# Side-chain changes at an antibody interface with acylphosphatase

The target was acylphosphatase from Bacteriovoracales.

Target sequence: MMLEMRLTIHGRVQGVGYRYSILNHLEQNQIMVRGYVKNKPNGTVEIVGQGDVEALKDLRRFAVAGSSRSEVREIEETYLEIGEYTFDSFSIDY

Starting Fv (heavy chain, HC, and light chain, LC, each numbered sequentially): VH: EVKLVESGGGLVKPGGSLKLSCAASGFSIEYSWMSWVRQTADKRLEWVASIFFDWYIKYSGSVKGRFTISRDIARNILYLQMSSLRSEDTAMYYCARRNLKEQYFDHWGQGTLVTVSS VL: DVVVTQTPLSLPVSLGDQASISCRSSEVSPNHDGNRLFEWYLQKPGQSPKLLIYKESERGPGVPDRFSGSGSGTDFTLKISRVEAEDLGVYYCFDGTHSPGKFGGGTKLEIK

The two are predicted to dock like this:
């Protein structure tokens, strides 16, 4: 089953290394997720992840825990089943 | 053929508890977006609880803290544990599956009646 | 709080009439693919609800083309071009933007 997970991360999550910590976690632990992590103008961080259930479960767990300099206060999340991947890799979207 | 069959409804006094079951067949509930939707005597519908994955669980404000949605994947059964029941919880309780791809309720059971009365 | 208002509560018609049912949702918004999760269901007497329209205007499987849905801003409309006897029952709109989503209060379509 291929899924797309979209997270909106609320809290002190911009300007604190949060996006880089997400990318580094996925790379260092070989978590097979495609998509992006992006700062939004309203102060939130958006994460889009495409992968299997276990990869997305790991990404979600790490995203909620946050980095050492961040504070995640709440998340919004949506999921849908997809027929194909639309990203080739996982990247920071500036 | 997708089929959902609810059971466990009945008469219960205020403050009591009841556990509803929904037996699913024709698909696995493991990766399915399963929900409980209730209908009161005035025909109003309320989405009361949903679960998919073992960690994505949501409740309406009217039942949060009193109801627990859960599942037994091996038996393919969805549950609703209801506690601290009130007269306003009197309703027909439907088990429903929400389509993950197209994003609508694509299958409903026939419902099980819960009556909360002295 | 999300509020979904559905009108009218009762809609008496003759067979062959055109019918129109309205909903307004205070907090509907597009999801990430640009679609709004706004749906219409029909519950016939003694039955469970069944899908008519999803994503504002898409007909569900097996739904006749006399049913159409549209939306603009916070306002949503279901139209039936020619009412047939099998169309009688209670209609519900549904805003699926949030979890849990919200149903409208229902519209009973009945014979004059």
């Amino acid at each position: 089953m291929m899924l797309e997970m979209r997270l909106t991360i609320h809290g002190r999550v911009q300007g604190v290394g949060y996006r880089y910590s997400i990318l580094n976690h996925l790379e260092q632990n070989q978590i097979m997720v495609r998509g992006y992590v992006k700062n939004k103008p309203n102060g939130t961080v958006e994460i889009v992840g495409q992968g299997d259930v276990e990869a997305l479960k790991d990404l979600r767990r790490f995203a909620v825990a946050g980095s050492s300099r961040s504070e995640v206060r709440e998340i919004e999340e949506t999921y849908l089943e997809i027929g194909e991947y639309t990203f080739d890799s996982f990247s920071i979207d500036y | 053929e997708v089929k959902l069959v609810e059971s466990g409804g009945g008469l219960v006094k205020p403050g009591g508890s009841l556990k509803l079951s929904c037996a699913a067949s024709g698909f696995s509930i493991e990766y399915s977006w399963m929900s409980w939707v209730r209908q009161t005597a005035d025909k109003r519908l309320e989405w009361v609880a949903s679960i998919f994955f073992d960690w994505y669980i949501k409740y309406s404000g009217s039942v949060k803290g009193r109801f627990t949605i859960s599942r037994d994947i091996a038996r393919n059964i969805l549950y609703l544990q209801m506690s601290s029941l009130r007269s306003e919880d009197t309703a027909m309780y439907y088990c429903a599956r929400r389509n993950l791809k197209e994003q609508y309720f694509d299958h409903w059971g026939q419902g099980t009646l819960v009556t909360v009365s002295s | 709080d999300v509020v979904v208002t559905q009108t009218p509560l009762s809609l008496p018609v003759s067979l062959g009439d055109q019918a129109s049912i309205s909903c307004r949702s205070s907090e509907v918004s597009p999801n990430h693919d640009g679609n709004r999760l706004f749906e219409w269901y029909l519950q016939k007497p003694g039955q469970s609800p069944k899908l008519l329209i999803y994503k504002e205007s898409e007909r569900g499987p097996g739904v006749p083309d006399r049913f159409s849905g549209s939306g603009s801003g916070t306002d949503f409309t279901l139209k039936i071009s020619r009412v047939e006897a099998e169309d009688l029952g209670v209609y519900y709109c549904f805003d699926g933007t949030h979890s849990p989503g919200k149903f409208g209060g229902g519209t009973k379509l009945e014979i004059k």

All structures and effects on binding described here came from computation rather than experiment.

## CDR-H1 and CDR-H2

Round 1 made the change HC Y31D in CDR-H1, where the tyrosine rested against target M1 and V53. The change was computed to be unfavorable, and the starting design remained the current lead. Aspartate reached only M1, and a short, charged side chain probably suited this nonpolar patch poorly.

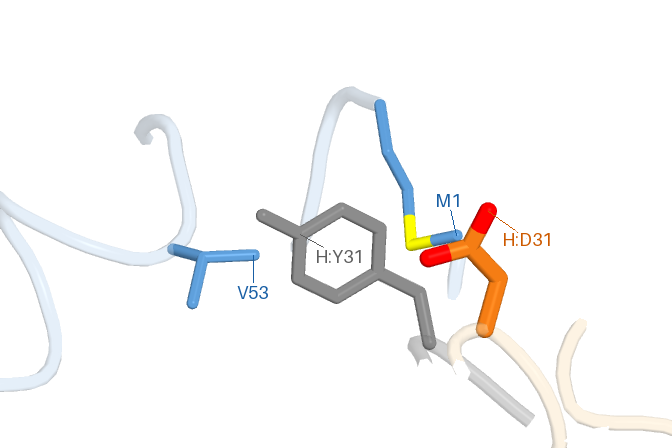
HC Y31D beside target M1 and V53, with the old side chain in gray, the new one in orange and target residues in blue. Throughout, dashed lines are the polar contacts of just the one model drawn; only those that persist from model to model count as bonds in the text.

Round 2 introduced HC W33L at a CDR-H1 position with no persistent target contact. It was computed to be favorable and was carried forward. Leucine also stayed clear of the target, while HC Y31 lost its contact with target V53 and HC F53 its contact with target L3. The contacts did not explain the gain.

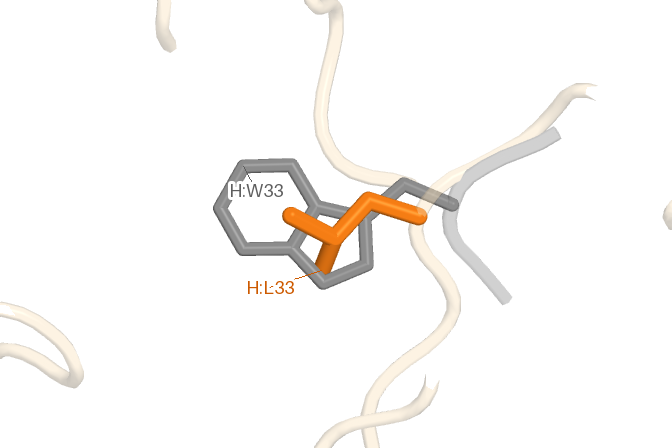
HC W33L, with no target residue near enough to be drawn.

In round 3, HC W55Y replaced a CDR-H2 tryptophan that lay against target V53, K57, R60 and Y79 and hydrogen-bonded to Y79. The computed effect was strongly unfavorable, and tryptophan was retained. The complex could no longer be modelled reliably. Tyrosine probably could not match both the breadth of the indole and the placement of its hydrogen bond.

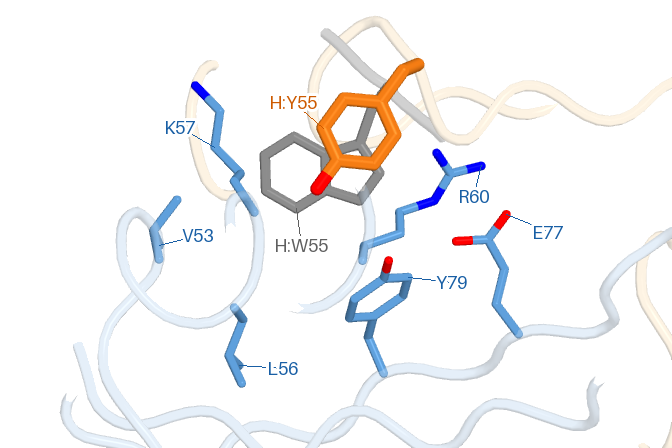
HC W55Y among target V53, L56, K57, R60, E77 and Y79.

## The LC loops and the CDR-H2 aromatics

Round 4 tested LC H32D in CDR-L1, where histidine met target R6 through packing and a backbone hydrogen bond. The change was computed to be roughly neutral and was not adopted. Aspartate gave up R6 and only grazed target K40, suggesting that the R6 contact contributed little in this design.

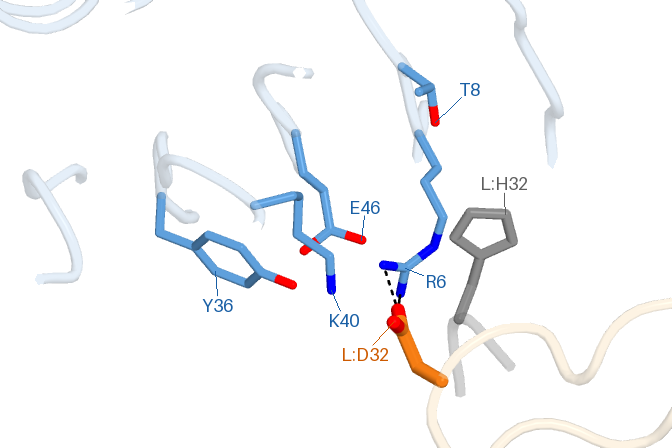
LC H32D with target R6, T8, Y36, K40 and E46.

Round 5 combined HC Y31W + F52Y + Y56W + LC S99Q. HC Y31 had touched target M1, HC F52 target L3 and Y79, and HC Y56 target E77 and Y79, while LC S99 skimmed target E77 and T78. Together the changes were computed to be strongly unfavorable and were discarded. No dependable binding arrangement emerged. Enlarging several aromatics at once may have crowded the interface, although no single change could be blamed.

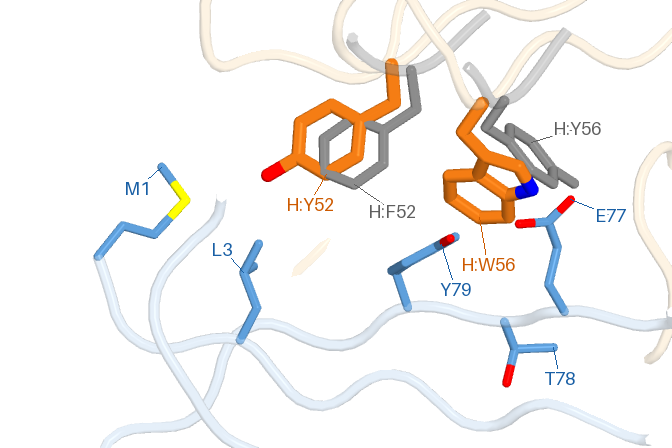
HC Y56W and F52Y near target M1, L3, E77, T78 and Y79.

In round 6, LC N31F replaced a CDR-L1 asparagine that had no lasting contact with the target. Computed to be favorable, the change entered the current lead. The new ring settled against target T78 and L80. It probably extended the interface by covering the threonine methyl group and the leucine side chain, which lay on the same face of a strand.

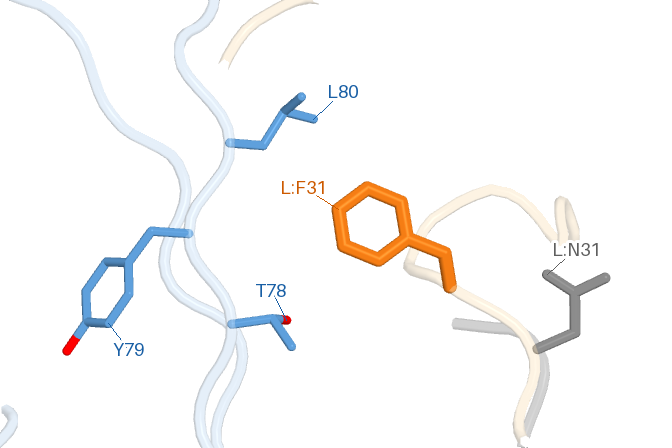
LC N31F beside target T78, Y79 and L80, with the old binder superimposed on the new pose.

Round 7 brought together HC F52L + F53G + Y56L + LC N35E. HC F52 had contacted target L3 and Y79, HC F53 target V53, and HC Y56 target E77 and Y79; LC N35 had no regular partner. The set was computed to be strongly unfavorable and was dropped. Both leucines still met target Y79, and LC E35 formed a salt bridge with target R6. However, HC L52 missed target L3, the glycine made no stable contact, and HC W55 lost its hydrogen bond to target Y79. The lost aromatic surface plausibly outweighed the salt bridge and new packing by HC Y31 and LC S99.

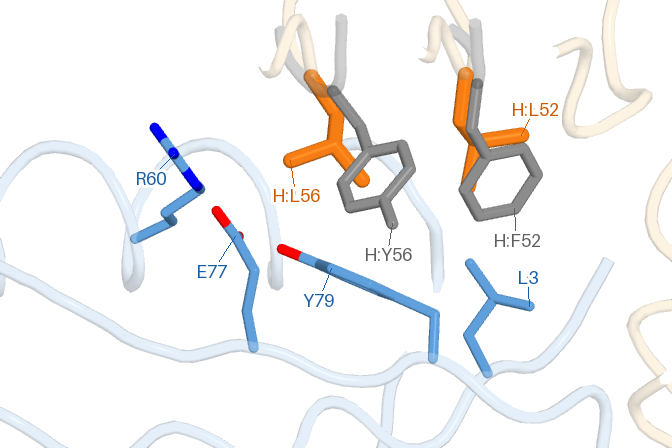
HC Y56L and F52L with target L3, R60, E77 and Y79.

Round 8 made the single change HC F53N, at the ring that leaned on target V53. The effect was computed to be strongly unfavorable, so phenylalanine stayed. Asparagine scarcely reached the valine, suggesting that this spot on the target helix needed a large nonpolar partner.

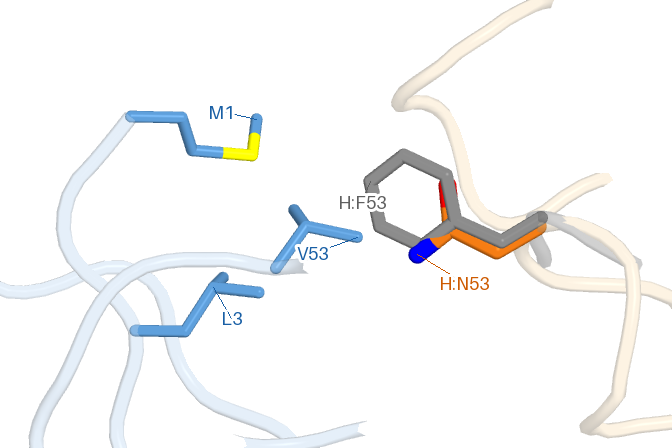
HC F53N near target M1, L3 and V53.

In round 9, HC Y56R replaced the tyrosine lying across target E77 and Y79. Arginine was computed to be unfavorable and was not kept. It touched the same residues but formed no salt bridge with E77. A rigid ring probably fitted this surface better than a flexible, charged chain.

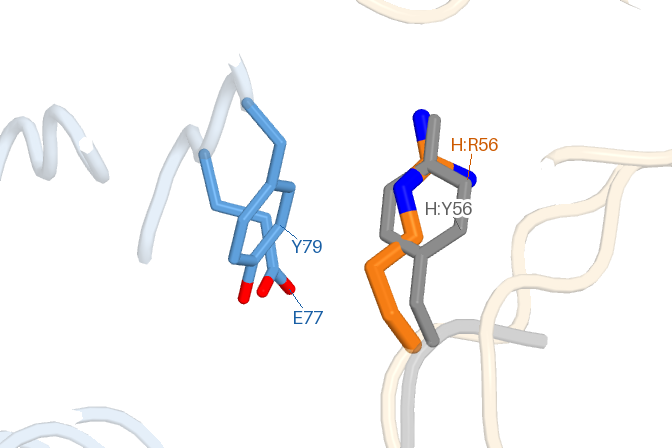
HC Y56R against target E77 and Y79.

## CDR-H3 and the surrounding loops

Round 10 applied HC F53Y + D54Y + L100F + K101T. In CDR-H2, F53 had touched target V53 and D54 had formed a salt bridge with target K57. In CDR-H3, L100 had shared a main-chain hydrogen bond with target E81, against which HC K101 rested. The combination was computed to be strongly unfavorable and was set aside. The antibody's placement became uncertain. Removing the charge opposite K57 and adding bulky rings were both possible causes.

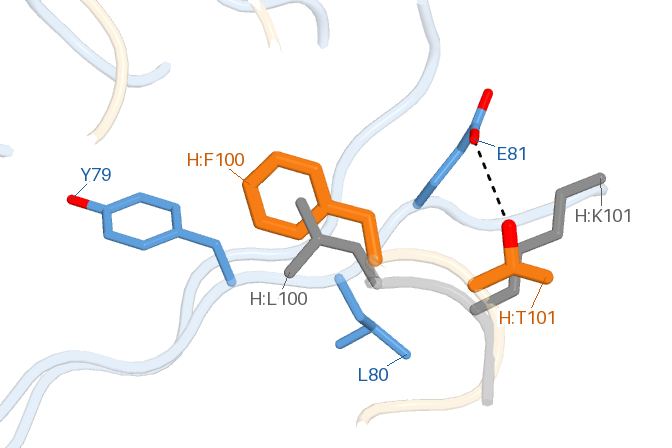
HC L100F and K101T beside target Y79, L80 and E81.

Round 11 examined HC Q103L, at a CDR-H3 glutamine that hydrogen-bonded to the backbone of target Y79. The computed outcome was unfavorable, leaving the current lead unchanged. Leucine packed against target L80 instead, which apparently did not make up for the lost bond to the strand's polar backbone.

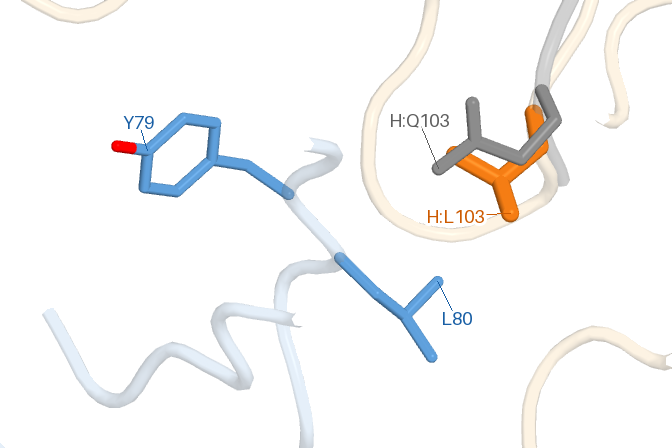
HC Q103L with target Y79 and L80.

Round 12 combined HC D54E + L100V + LC N35E + F38I. HC D54 had paired with target K57 and HC L100 had bonded to target E81 backbone to backbone, while neither LC residue consistently reached the target. This set was computed to be favorable, and all four changes were carried forward. HC E54 kept the salt bridge and also packed against K57, HC V100 preserved the backbone bond, and HC F53 regained target L3. Both LC positions stayed out of contact. Glutamate's extra reach may have helped, but its contribution was not isolated.

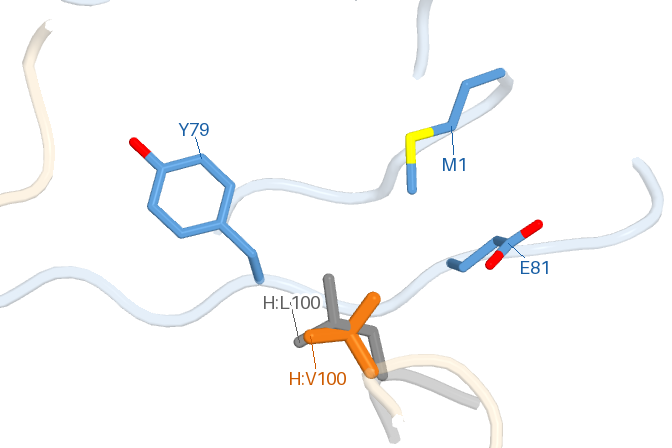
HC L100V near target M1, Y79 and E81.

In round 13, LC T97I altered a CDR-L3 threonine that only brushed target T78. The change was computed to be strongly unfavorable and was rejected. Isoleucine made the same marginal contact, so the interface offered no explanation. A role for threonine in shaping the loop was one possibility.

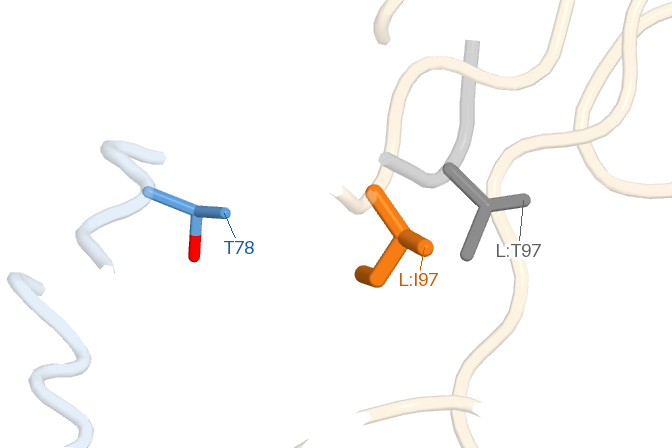
LC T97I beside target T78.

Round 14 tested HC Y31F + F52H + Y56N + V100A. HC Y31 had lightly touched target M1, HC F52 had covered target M1 and Y79, HC Y56 had met target E77 and Y79, and HC V100 had bonded to the backbone of target E81. The variant was computed to be strongly unfavorable and went no further. HC F31 packed against target M1 and V53, HC F53 gained target Y79, and HC N56 and A100 kept their predecessors' partners. HC H52 lost target M1, however, and HC K58 no longer packed against target E77. Smaller, more polar CDR-H2 residues may have covered the surface less effectively.

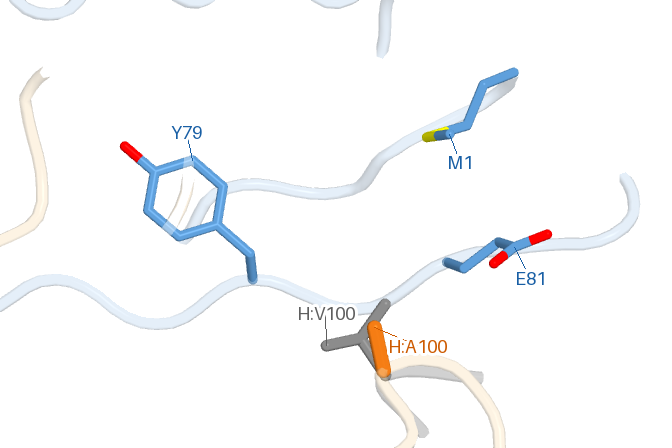
HC V100A with target M1, Y79 and E81.

## CDR-L1 and the HC loops along the target strands

Round 15 introduced HC K58H + V100L + K101R + LC H32D. HC K58 had formed a salt bridge with target E77, and HC V100 and K101 had engaged target E81. LC H32 by then lay against target E4, R6, T78 and L80, with hydrogen bonds to all but L80. The changes were computed to be unfavorable and were not retained. HC H58 traded the salt bridge for a hydrogen bond, HC L100 kept the backbone bond, and HC R101 gained a salt bridge with E81. LC D32 paired with target K38 and K40 but approached the like-charged target E46, and LC F31 exchanged target T78 for R6. Losing the histidine may have cost more than in round 4, when its contacts were sparser, although the accompanying changes left this uncertain.

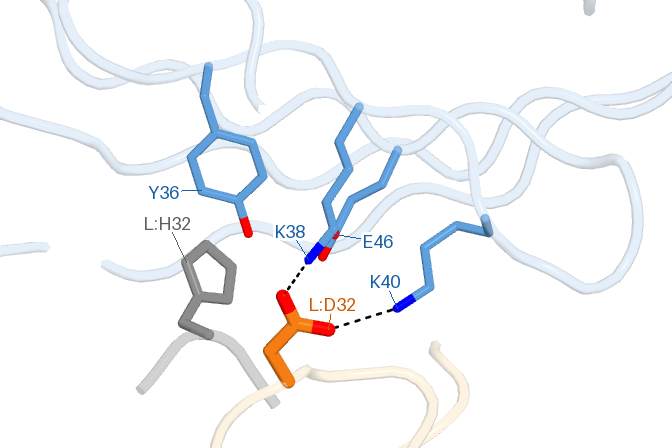
LC H32D near target Y36, K38, K40 and E46, with the old binder superimposed on the new pose.

Round 16 comprised HC Y31D + V100F + Q103Y + LC F31I. HC Y31 had grazed target M1, HC V100 and Q103 had bonded to the target backbone at E81 and Y79, respectively, and LC F31 had rested on target T78. The computed result was strongly unfavorable, and the current lead stood. No trustworthy model of the complex was obtained. Large CDR-H3 rings might have obstructed the approach to the strand, though Y31D had also been unfavorable alone.

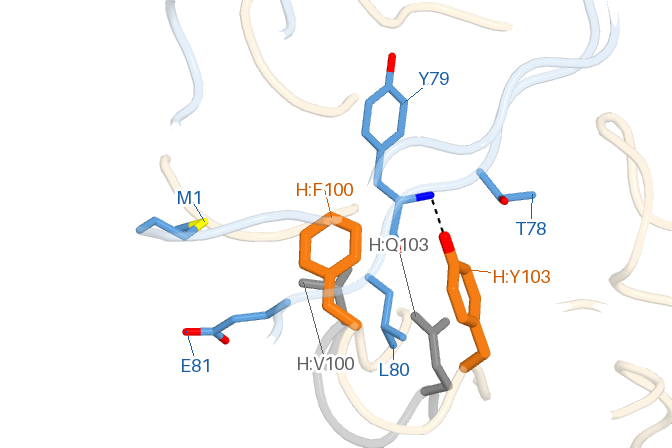
HC V100F and Q103Y with target M1, T78, Y79, L80 and E81.

Round 17 made HC E54D + W55F + V100N + LC H32Q. HC E54 had paired with target K57, HC W55 had spanned the helix and bonded to target Y79, HC V100 had bonded to target E81, and LC H32 had engaged target E4, R6, T78 and L80. Computed to be strongly unfavorable, the set was discarded. The K57 salt bridge and E81 backbone bond survived, but HC F55 packed without a hydrogen bond, LC Q32 hardly reached R6, and HC Q103 lost its bond to the Y79 backbone. These losses probably outweighed a new salt bridge between HC K101 and target E81.

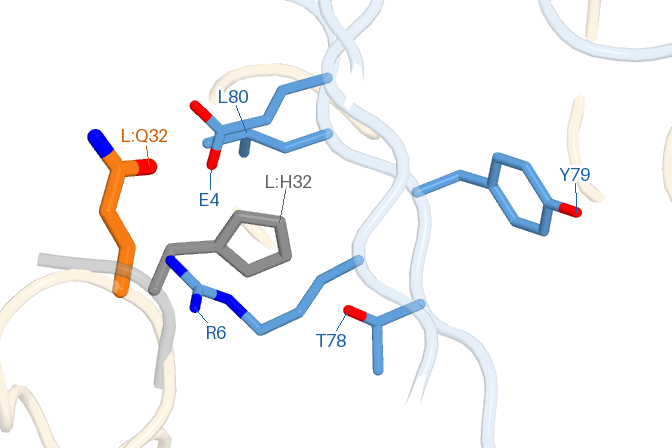
LC H32Q among target E4, R6, T78, Y79 and L80.

In round 18, HC Y56L alone replaced the ring resting on target E77 and Y79. Leucine was computed to be unfavorable, and tyrosine was kept. Both contacts persisted, but HC E54 stopped packing against target K57 and HC W55 lost its hydrogen bond to Y79. The tyrosine may therefore have helped to position its CDR-H2 neighbors.

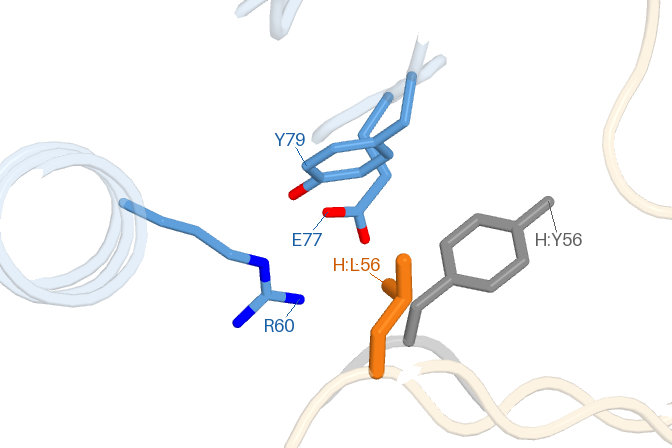
HC Y56L beside target R60, E77 and Y79.

## The interface as a whole

The best design was the lead from round 12, carrying HC W33L + D54E + L100V + LC N31F + N35E + F38I. It was computed to be far more favorable than the start, and its interface was predicted with confidence.

Final Fv sequence: VH: EVKLVESGGGLVKPGGSLKLSCAASGFSIEYSLMSWVRQTADKRLEWVASIFFEWYIKYSGSVKGRFTISRDIARNILYLQMSSLRSEDTAMYYCARRNVKEQYFDHWGQGTLVTVSS VL: DVVVTQTPLSLPVSLGDQASISCRSSEVSPFHDGERLIEWYLQKPGQSPKLLIYKESERGPGVPDRFSGSGSGTDFTLKISRVEAEDLGVYYCFDGTHSPGKFGGGTKLEIK

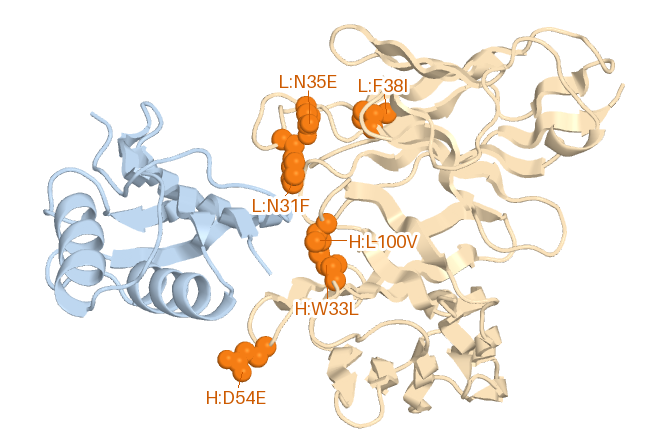
The whole final complex, with the target in pale blue, the binder in pale orange and side chains that differ from the start as orange spheres.

The predictions favored an aromatic CDR-H2: phenylalanines at HC 52 and 53 over target M1, L3, V53 and Y79, tryptophan at HC 55 between the helix and Y79, and tyrosine at HC 56 across target E77 and Y79. Single changes supported the choices at HC 53, 55 and 56. Complementary charges flanked these rings, with HC E54 facing target K57 and HC K58 facing target E77.

Along the target strand, the favored design used glutamine at HC 103 to bond to the Y79 backbone. The main chain of HC 100 bonded to target E81, a contact that several nonaromatic side chains preserved, and HC K101 packed alongside. Phenylalanine at LC 31 covered target T78, and histidine at LC 32 linked target E4, R6 and T78. At or beyond the rim, leucine was preferred to tryptophan at HC 33, and threonine to isoleucine at LC 97.

The predictions argued against shrinking the CDR-H2 rings, placing aspartate at HC 31, or trading the HC 103 hydrogen bond for nonpolar packing. They also disfavored combinations that added several bulky rings or gained salt bridges while giving up established packing and hydrogen bonds.